# Shaping a nanobody against ribosomal protein uL24

A glutamate projects from a strand of uL24, a protein of the large subunit of the bacterial ribosome. Beside it lie a valine and a loop that alternates lysine and aspartate charges, and together they form the site addressed here by a nanobody of 115 residues.

Target sequence: MALRIRTDDEVLVITGKDKGKTGKVLRVEADRDRVYVAGINIRTKHVKPVPGSSEPGGIVKEEAPVHVSNVALVDPKDGKPTRIRSEVRDGKKVRIAVRSGEVI

Starting nanobody: QVQLVESGGGLVQAGGSLRLSCAASGFTFRIAGNAWYRQAPGKEREWVAAILISTGSTKYADSVKGRFTISRDNAKNTVYLQMNSLKPEDTAVYYCYVYSGSEYWGQGTQVTVSA

Predicted structure:
């Protein structure tokens, strides 16, 4: 997974309750093969008030992580899911959408 | 149920400008991005530009880079293609495209650029 998904990538959910939705990657947990995707896998969390804080606590909704196998990178050419390959350009590795040849 | 409606085509002199619009409706899932394609008489349909909705990332065909700008109004669910410095070779039917589980195409709008 090392070069596949990065923060700020656009991904499409390919399985589960959020199948068909897309979102921006917020955070990557590379050591656990998990990502946080905006608007995806939303869970309700009860937050207790912090003593001495003006914040009252309550119920918050936040992204829970999803496994990288449940998402695909989105081809910037047309928004379809795509596999990627690595290529070296100007001494740097870039990620290329296999479908279109576009740099991700 | 699902509709993509293009507008803004027409006849314009070389060097002129046009702004195309594509209004999308009837989609039950989020659209990852919008693209514009074009087809000139006797030629295959070719990709022109695309924008990804969540990231705002844009890409352009080399033939239009620097002259065309794709943008999106998320509140109106509408994508735009601003075409500046038009050339006769830009003459084509322009199609709006969306992927949302399937491919969806608009009806096309004619752009004619006279010398």
């Amino acid at each position: 997974m090392a070069l596949r998904i990065r923060t700020d990538d656009e991904v499409l959910v390919i399985t589960g309750k959020d199948k068909g939705k897309t979102g921006k990657v917020l955070r990557v947990e590379a050591d656990r093969d998990r990502v946080y995707v905006a608007g995806i896998n939303i869970r309700t969390k009860h937050v207790k008030p912090v003593p001495g804080s003006s914040e009252p606590g309550g119920i918050v909704k936040e992204e829970a992580p999803v496994h990288v196998s449940n998402v695909a990178l989105v081809d910037p050419k047309d928004g379809k899911p795509t596999r990627i390959r690595s290529e070296v350009r100007d001494g740097k590795k870039v990620r290329i959408a296999v479908r279109s040849g576009e740099v991700i | 149920q699902v509709q993509l409606v293009e507008s803004g085509g027409g006849l314009v002199q070389a060097g002129g400008s046009l702004r195309l619009s594509c209004a999308a409706s009837g989609f039950t899932f989020r659209i990852a991005g919008n693209a514009w394609y074009r087809q000139a008489p006797g030629k295959e349909r070719e990709w022109v530009a695309a924008i990804l909705i969540s990231t705002g990332s844009t890409k352009y065909a080399d033939s239009v880079k620097g002259r065309f700008t794709i943008s999106r109004d998320n509140a109106k669910n509408t994508v735009y293609l601003q075409m500046n410095s038009l050339k006769p070779e830009d003459t084509a039917v322009y199609y709006c495209y969306v992927y949302s589980g399937s491919e969806y195409w608009g009806q096309g709008t004619q752009v004619t650029v006279s010398a």

Every structure described, and every gain or loss in binding, is a computed estimate rather than a measurement. Residues are numbered sequentially along each chain, not by an antibody convention. Each step edits the baseline, meaning the best design so far, and is compared with it.

## CDR3 and the charged loop

Step 1 makes the edit Y97→E in the binder's CDR3, where the tyrosine rests against target D78. With Y97→E, the predicted affinity for the target falls steeply. The variant has no reliable binding pose, so its contacts cannot be read. A likely cause is that the edit removes an aromatic surface and sets a negative charge beside an aspartate. The starting design remains the baseline.

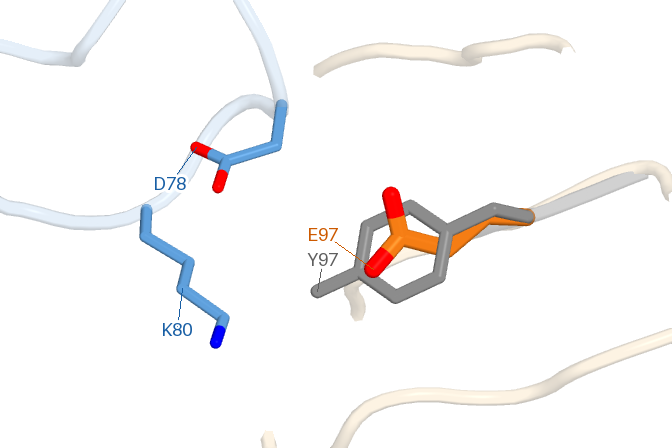
Y97→E laid onto the baseline pose near target D78 and K80, with the old side chain gray, the new one orange and target residues blue. Here and below, any dashes link polar atoms that lie close in one sampled model; the text follows the consensus of the predictions, so the two can differ.

Step 2 tries E103→W. The binder's glutamate lies against target K80 and forms a salt bridge with it. Set against the baseline, the variant is predicted to bind far more weakly, and no convincing complex emerges. Tryptophan can lie along the carbon chain of a lysine but cannot pair with its charge, which suggests that the salt bridge matters. The edit is dropped.

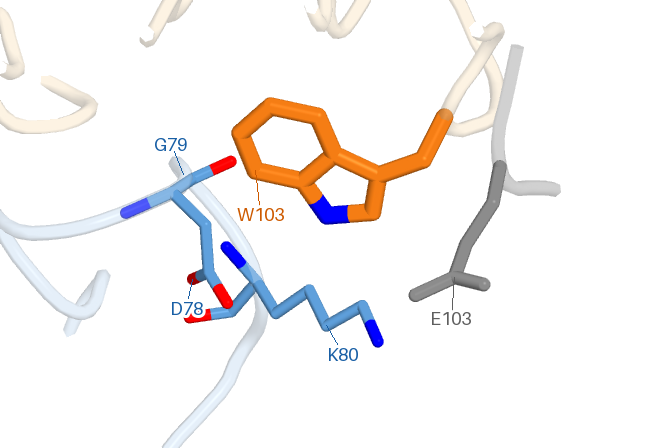
E103→W laid onto the baseline pose, with target D78, G79 and K80.

## CDR2 and CDR3 across the site

Step 3 makes L52→F in CDR2, where the leucine sits among target E10, V74 and P76. The edit renders the binder much less potent in predicted binding and is discarded. Its position on the target becomes uncertain. Both side chains are hydrophobic, so shape is the probable difficulty: a larger, rigid ring may not fit where leucine does.

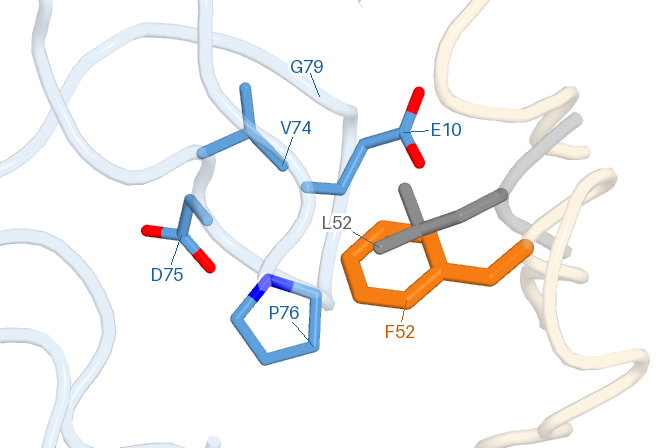
L52→F among target E10, V74, D75, P76 and G79.

Step 4 combines S54→V, Y97→E and Y99→F. Binder S54 hydrogen-bonds to target E10 through backbone and side chain and touches G23. Binder Y97 meets target D78, while Y99 covers target G79, K80 and P81. The combination seems, by computation, to hurt binding badly, and it yields no dependable pose. Y97→E causes a large loss alone, so the other edits cannot be judged. None is kept.

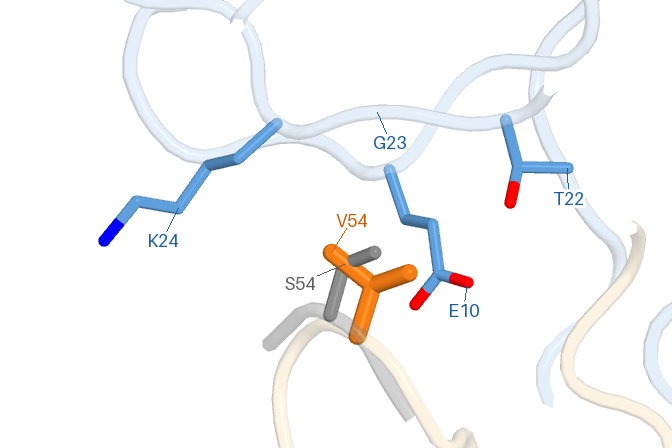
S54→V beside target E10, T22, G23 and K24.

Step 5 returns to the binder's salt bridge with target K80, making E103→R. The substitution greatly reduces predicted affinity and is set aside. The binder finds no settled placement, plausibly because a positive charge now faces the lysine. Arginine and tryptophan differ widely, yet both lack the carboxylate, which strengthens the case for an acid here.

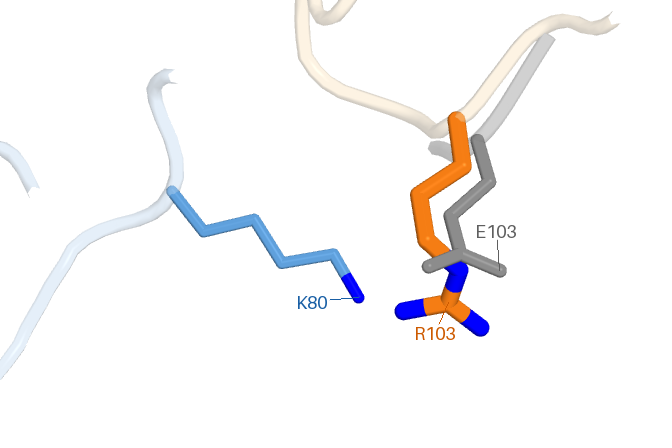
E103→R laid onto the baseline pose beside target K80.

## CDR1 and the strand around T22

Step 6 pairs A32→H in CDR1 with K59→Y in CDR2. The alanine nestles against target T22, V74 and G79, while the lysine touches target P76 and hydrogen-bonds to the backbone of target V103. With these edits, modelled affinity drops sharply, and the baseline stands. No trustworthy pose remains. Histidine may crowd the alanine's space, or tyrosine may forfeit the lysine's hydrogen bond, but the step cannot separate the two.

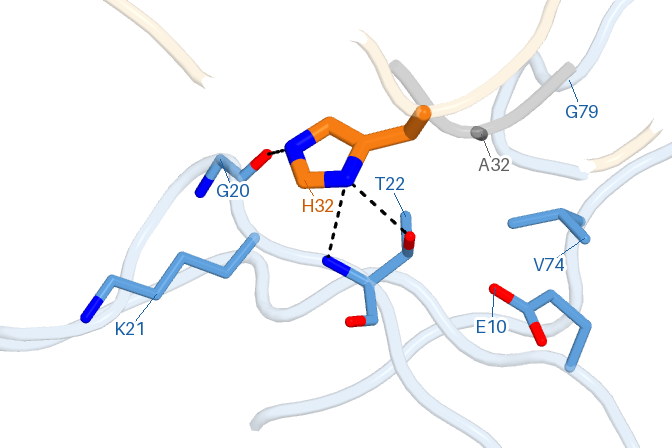
A32→H with target E10, G20, K21, T22, V74 and G79.

Step 7 makes I31→T, at a binder residue that only grazes target T22. Compared with the baseline, the variant is expected to bind far more weakly, and it is not retained. It lacks a well-defined pose, a result that so slight a contact does not explain. One possibility is that the hydrophobic isoleucine helps hold CDR1 in shape.

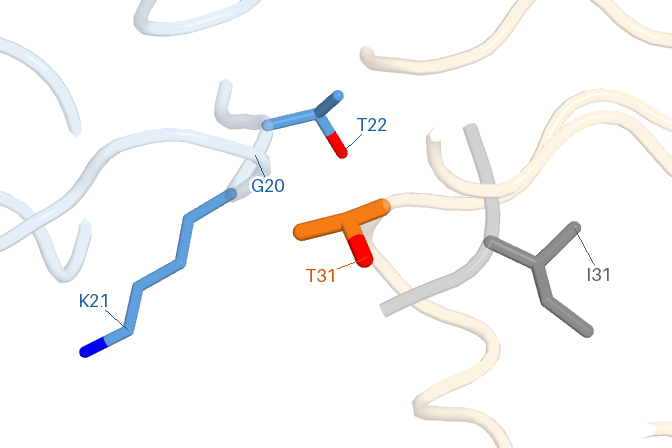
I31→T laid onto the baseline pose near target G20, K21 and T22.

Step 8 tries I31→D, replacing the same light touch on target T22 with an acid. This renders the binder far less potent in the prediction, again without a credible complex. A neutral polar residue and a charged one fare alike, so lost hydrophobic bulk is a better inference than charge alone. Isoleucine stays.

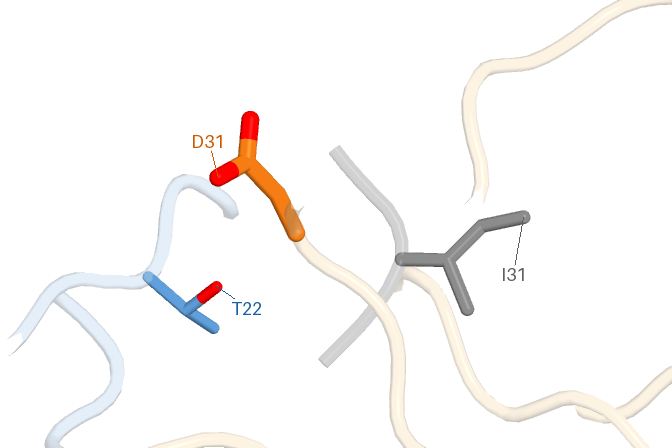
I31→D laid onto the baseline pose beside target T22.

## From E10 to K77 and D78

Step 9 joins S54→D, at a binder serine that hydrogen-bonds to target E10, with Y97→R, at the tyrosine against target D78. The pair appears very harmful to computed binding and is discarded. There is no reliable structure to inspect. Arginine might in principle complement D78, but aspartate could repel E10, and losing the aromatic ring may carry its own cost.

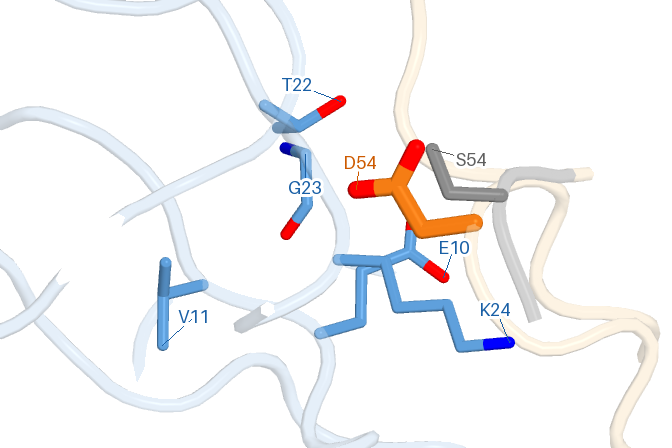
S54→D laid onto the baseline pose, with target E10, V11, T22, G23 and K24.

Step 10 makes F29→V and A50→T. Binder F29 brushes target K19 and G20, and binder A50 lies against target K77. The substitutions reduce predicted affinity, so neither is carried forward. V29 makes no lasting contact, whereas T50 touches target P76 and K77 and hydrogen-bonds to the K77 backbone. Elsewhere, binder Y99 loses its contact with target G79. The larger threonine may nudge the target loop out of place, although F29→V could also contribute. An added hydrogen bond does not guarantee a better interface.

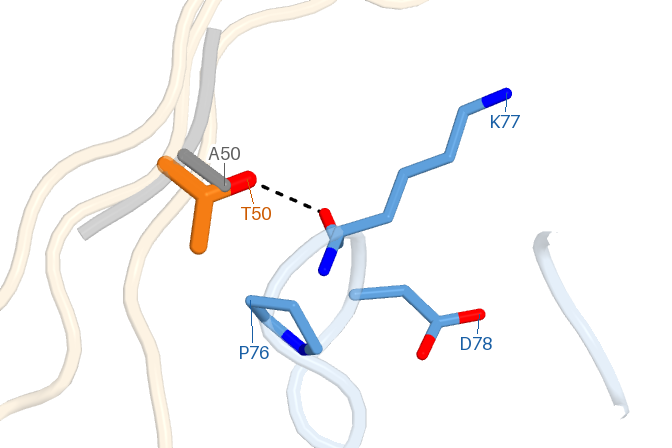
A50→T beside target P76, K77 and D78.

Step 11 combines T55→N and Y97→W. Binder T55 hydrogen-bonds to target E10 through backbone and hydroxyl and touches K24, while binder Y97 rests on target D78. With both edits, the expected affinity falls a long way, and the baseline is unchanged. The pose is unresolved. Asparagine may misplace the hydrogen-bond donor, or tryptophan may be too large for the tyrosine's position.

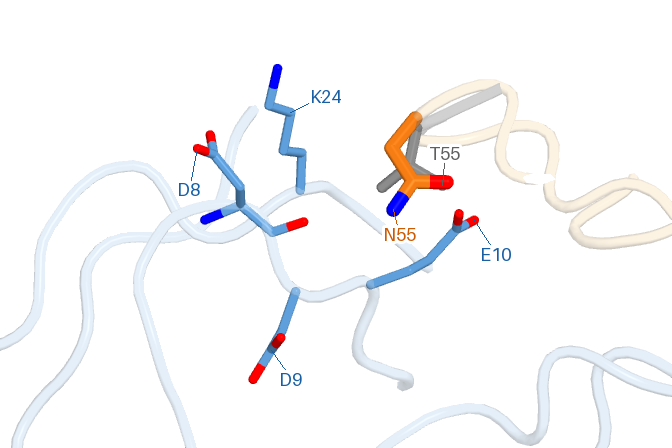
T55→N laid onto the baseline pose near target D8, D9, E10 and K24.

Step 12 makes S54→R, Y97→E and E103→W, altering the binder's partners for target E10, D78 and K80, respectively. Relative to the baseline, this variant is predicted to bind much more weakly, and it too is dropped. It adopts no clear pose. Y97→E and E103→W each cause a large loss alone, so little can be learned about arginine at position 54.

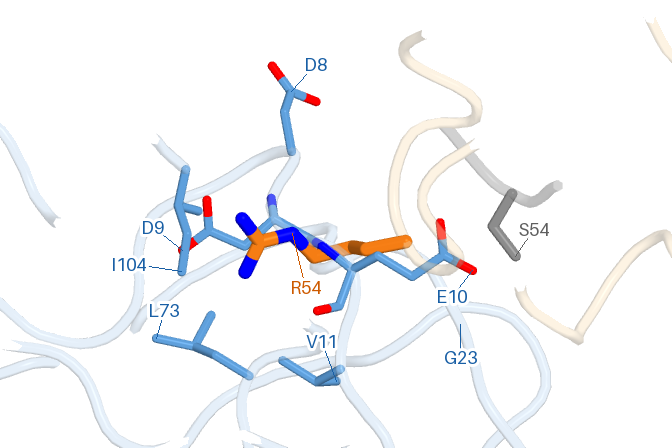
S54→R laid onto the baseline pose, with target residues including D8, D9, E10 and G23.

## The CDR1 and CDR2 edge

Step 13 pairs A32→N with S54→A. Binder A32 touches target T22, V74 and G79, and binder S54 offers both backbone and hydroxyl to target E10. Together the edits render the binder more potent in predicted binding, and the variant becomes the baseline. N32 touches only T22. A54 gives up the side-chain hydrogen bond but keeps the backbone one, and it lies against target E10, T22 and G23. The serine hydroxyl thus seems dispensable in this setting. A snug fit of the alanine against the strand may help, but neither edit can be credited alone.

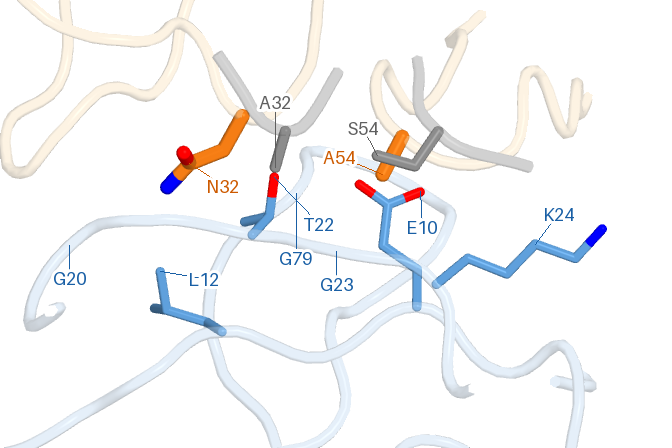
S54→A and A32→N, with target residues including E10, G20, T22, G23 and G79.

Step 14 makes F29→S, R30→P and I53→V. In the new baseline, binder F29 and R30 have no persistent target contact, and I53 only skims target E10. The set seems to help computed binding, and all three edits are carried forward. P30 now rests against target K21, while S29 stays free of steady contact and V53 still just reaches E10. Proline may add surface and stiffen CDR1, though its share of the gain is not isolated.

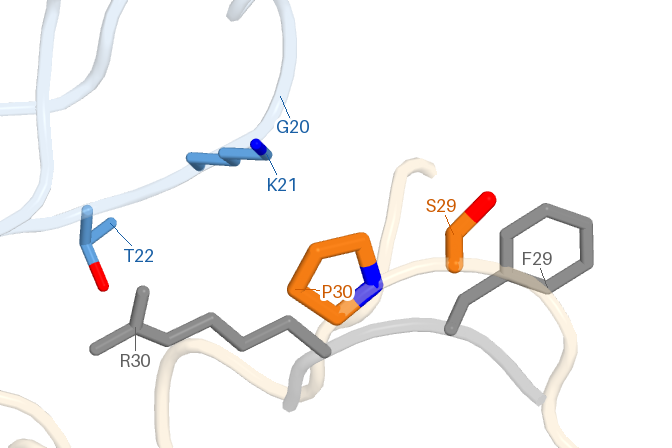
R30→P and F29→S near target G20, K21 and T22.

Step 15 makes G33→A in CDR1, where the glycine lightly touches target D78 and G79. The substitution enhances predicted affinity and joins the baseline. The alanine's own contacts remain slight, but hydrogen bonds appear elsewhere. Binder N32 now bonds to target T22 and the G20 backbone, and binder Y97 to the backbone of target D78. Alanine allows fewer backbone conformations than glycine, so it probably steadies the loop and helps nearby side chains line up.

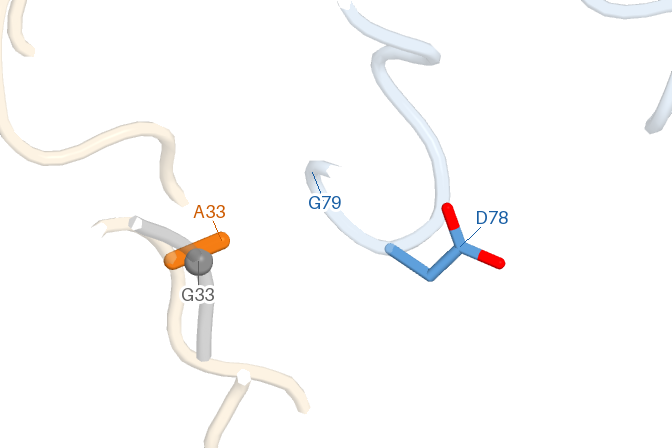
G33→A beside target D78 and G79.

Step 16 combines A35→D and V53→E, at binder residues in marginal contact with target K77 and E10, respectively. With these edits, predicted affinity falls heavily, and both are rejected. No dependable pose is found. E53 may repel target E10, and D35, despite the nearby lysine, may put a charge where there is little room or water for it.

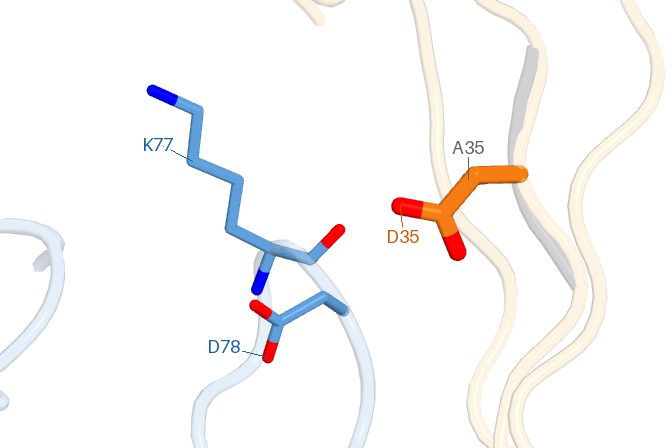
A35→D laid onto the baseline pose near target K77 and D78.

## The whole interface

The best design is the one from step 15, which carries F29→S, R30→P, A32→N, G33→A, I53→V and S54→A. It is predicted to bind far better than the starting nanobody, and its interface is modelled with confidence.

Final sequence: QVQLVESGGGLVQAGGSLRLSCAASGFTSPINANAWYRQAPGKEREWVAAILVATGSTKYADSVKGRFTISRDNAKNTVYLQMNSLKPEDTAVYYCYVYSGSEYWGQGTQVTVSA

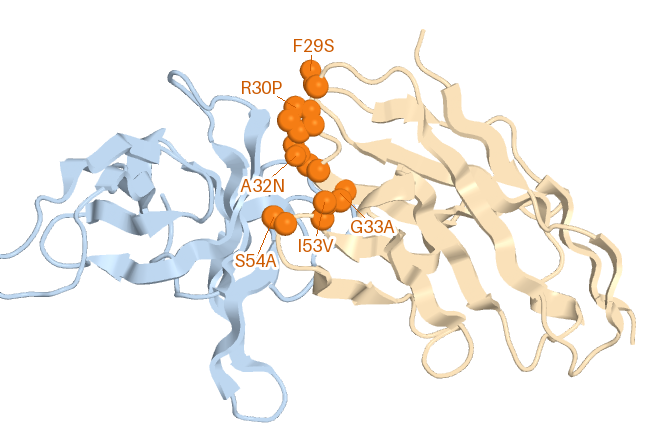
The final complex, with the target pale blue, the binder pale orange and the side chains that differ from the start as orange spheres.

Around target E10, the predictions favor small, uncharged binder residues: A54 and T55 offer their backbones for hydrogen bonding, and T55 adds its hydroxyl. Next to them, leucine is preferred over phenylalanine at position 52, against target V74 and P76.

Along the target's charged loop, the favored design keeps binder W47 and a small A50 against K77, K59 beside P76, and the aromatic Y97 and Y99 over the stretch from D78 to P81. Of these, only Y97 is edited alone, and W47 is never varied. An acid is favored at binder position 103, where it pairs with target K80 despite the like charge of D78 nearby.

In CDR1, the predictions favor a hydrophobic I31 and alanine over glycine at position 33, with P30 and N32 meeting the target strand from G20 to T22. They disfavor polar replacements for I31, an acid at position 97 and loss of the K80 salt bridge. Less certainly, since those edits come only in combinations, they argue against placing acids near target E10 or enlarging the alanines at binder positions 35 and 50.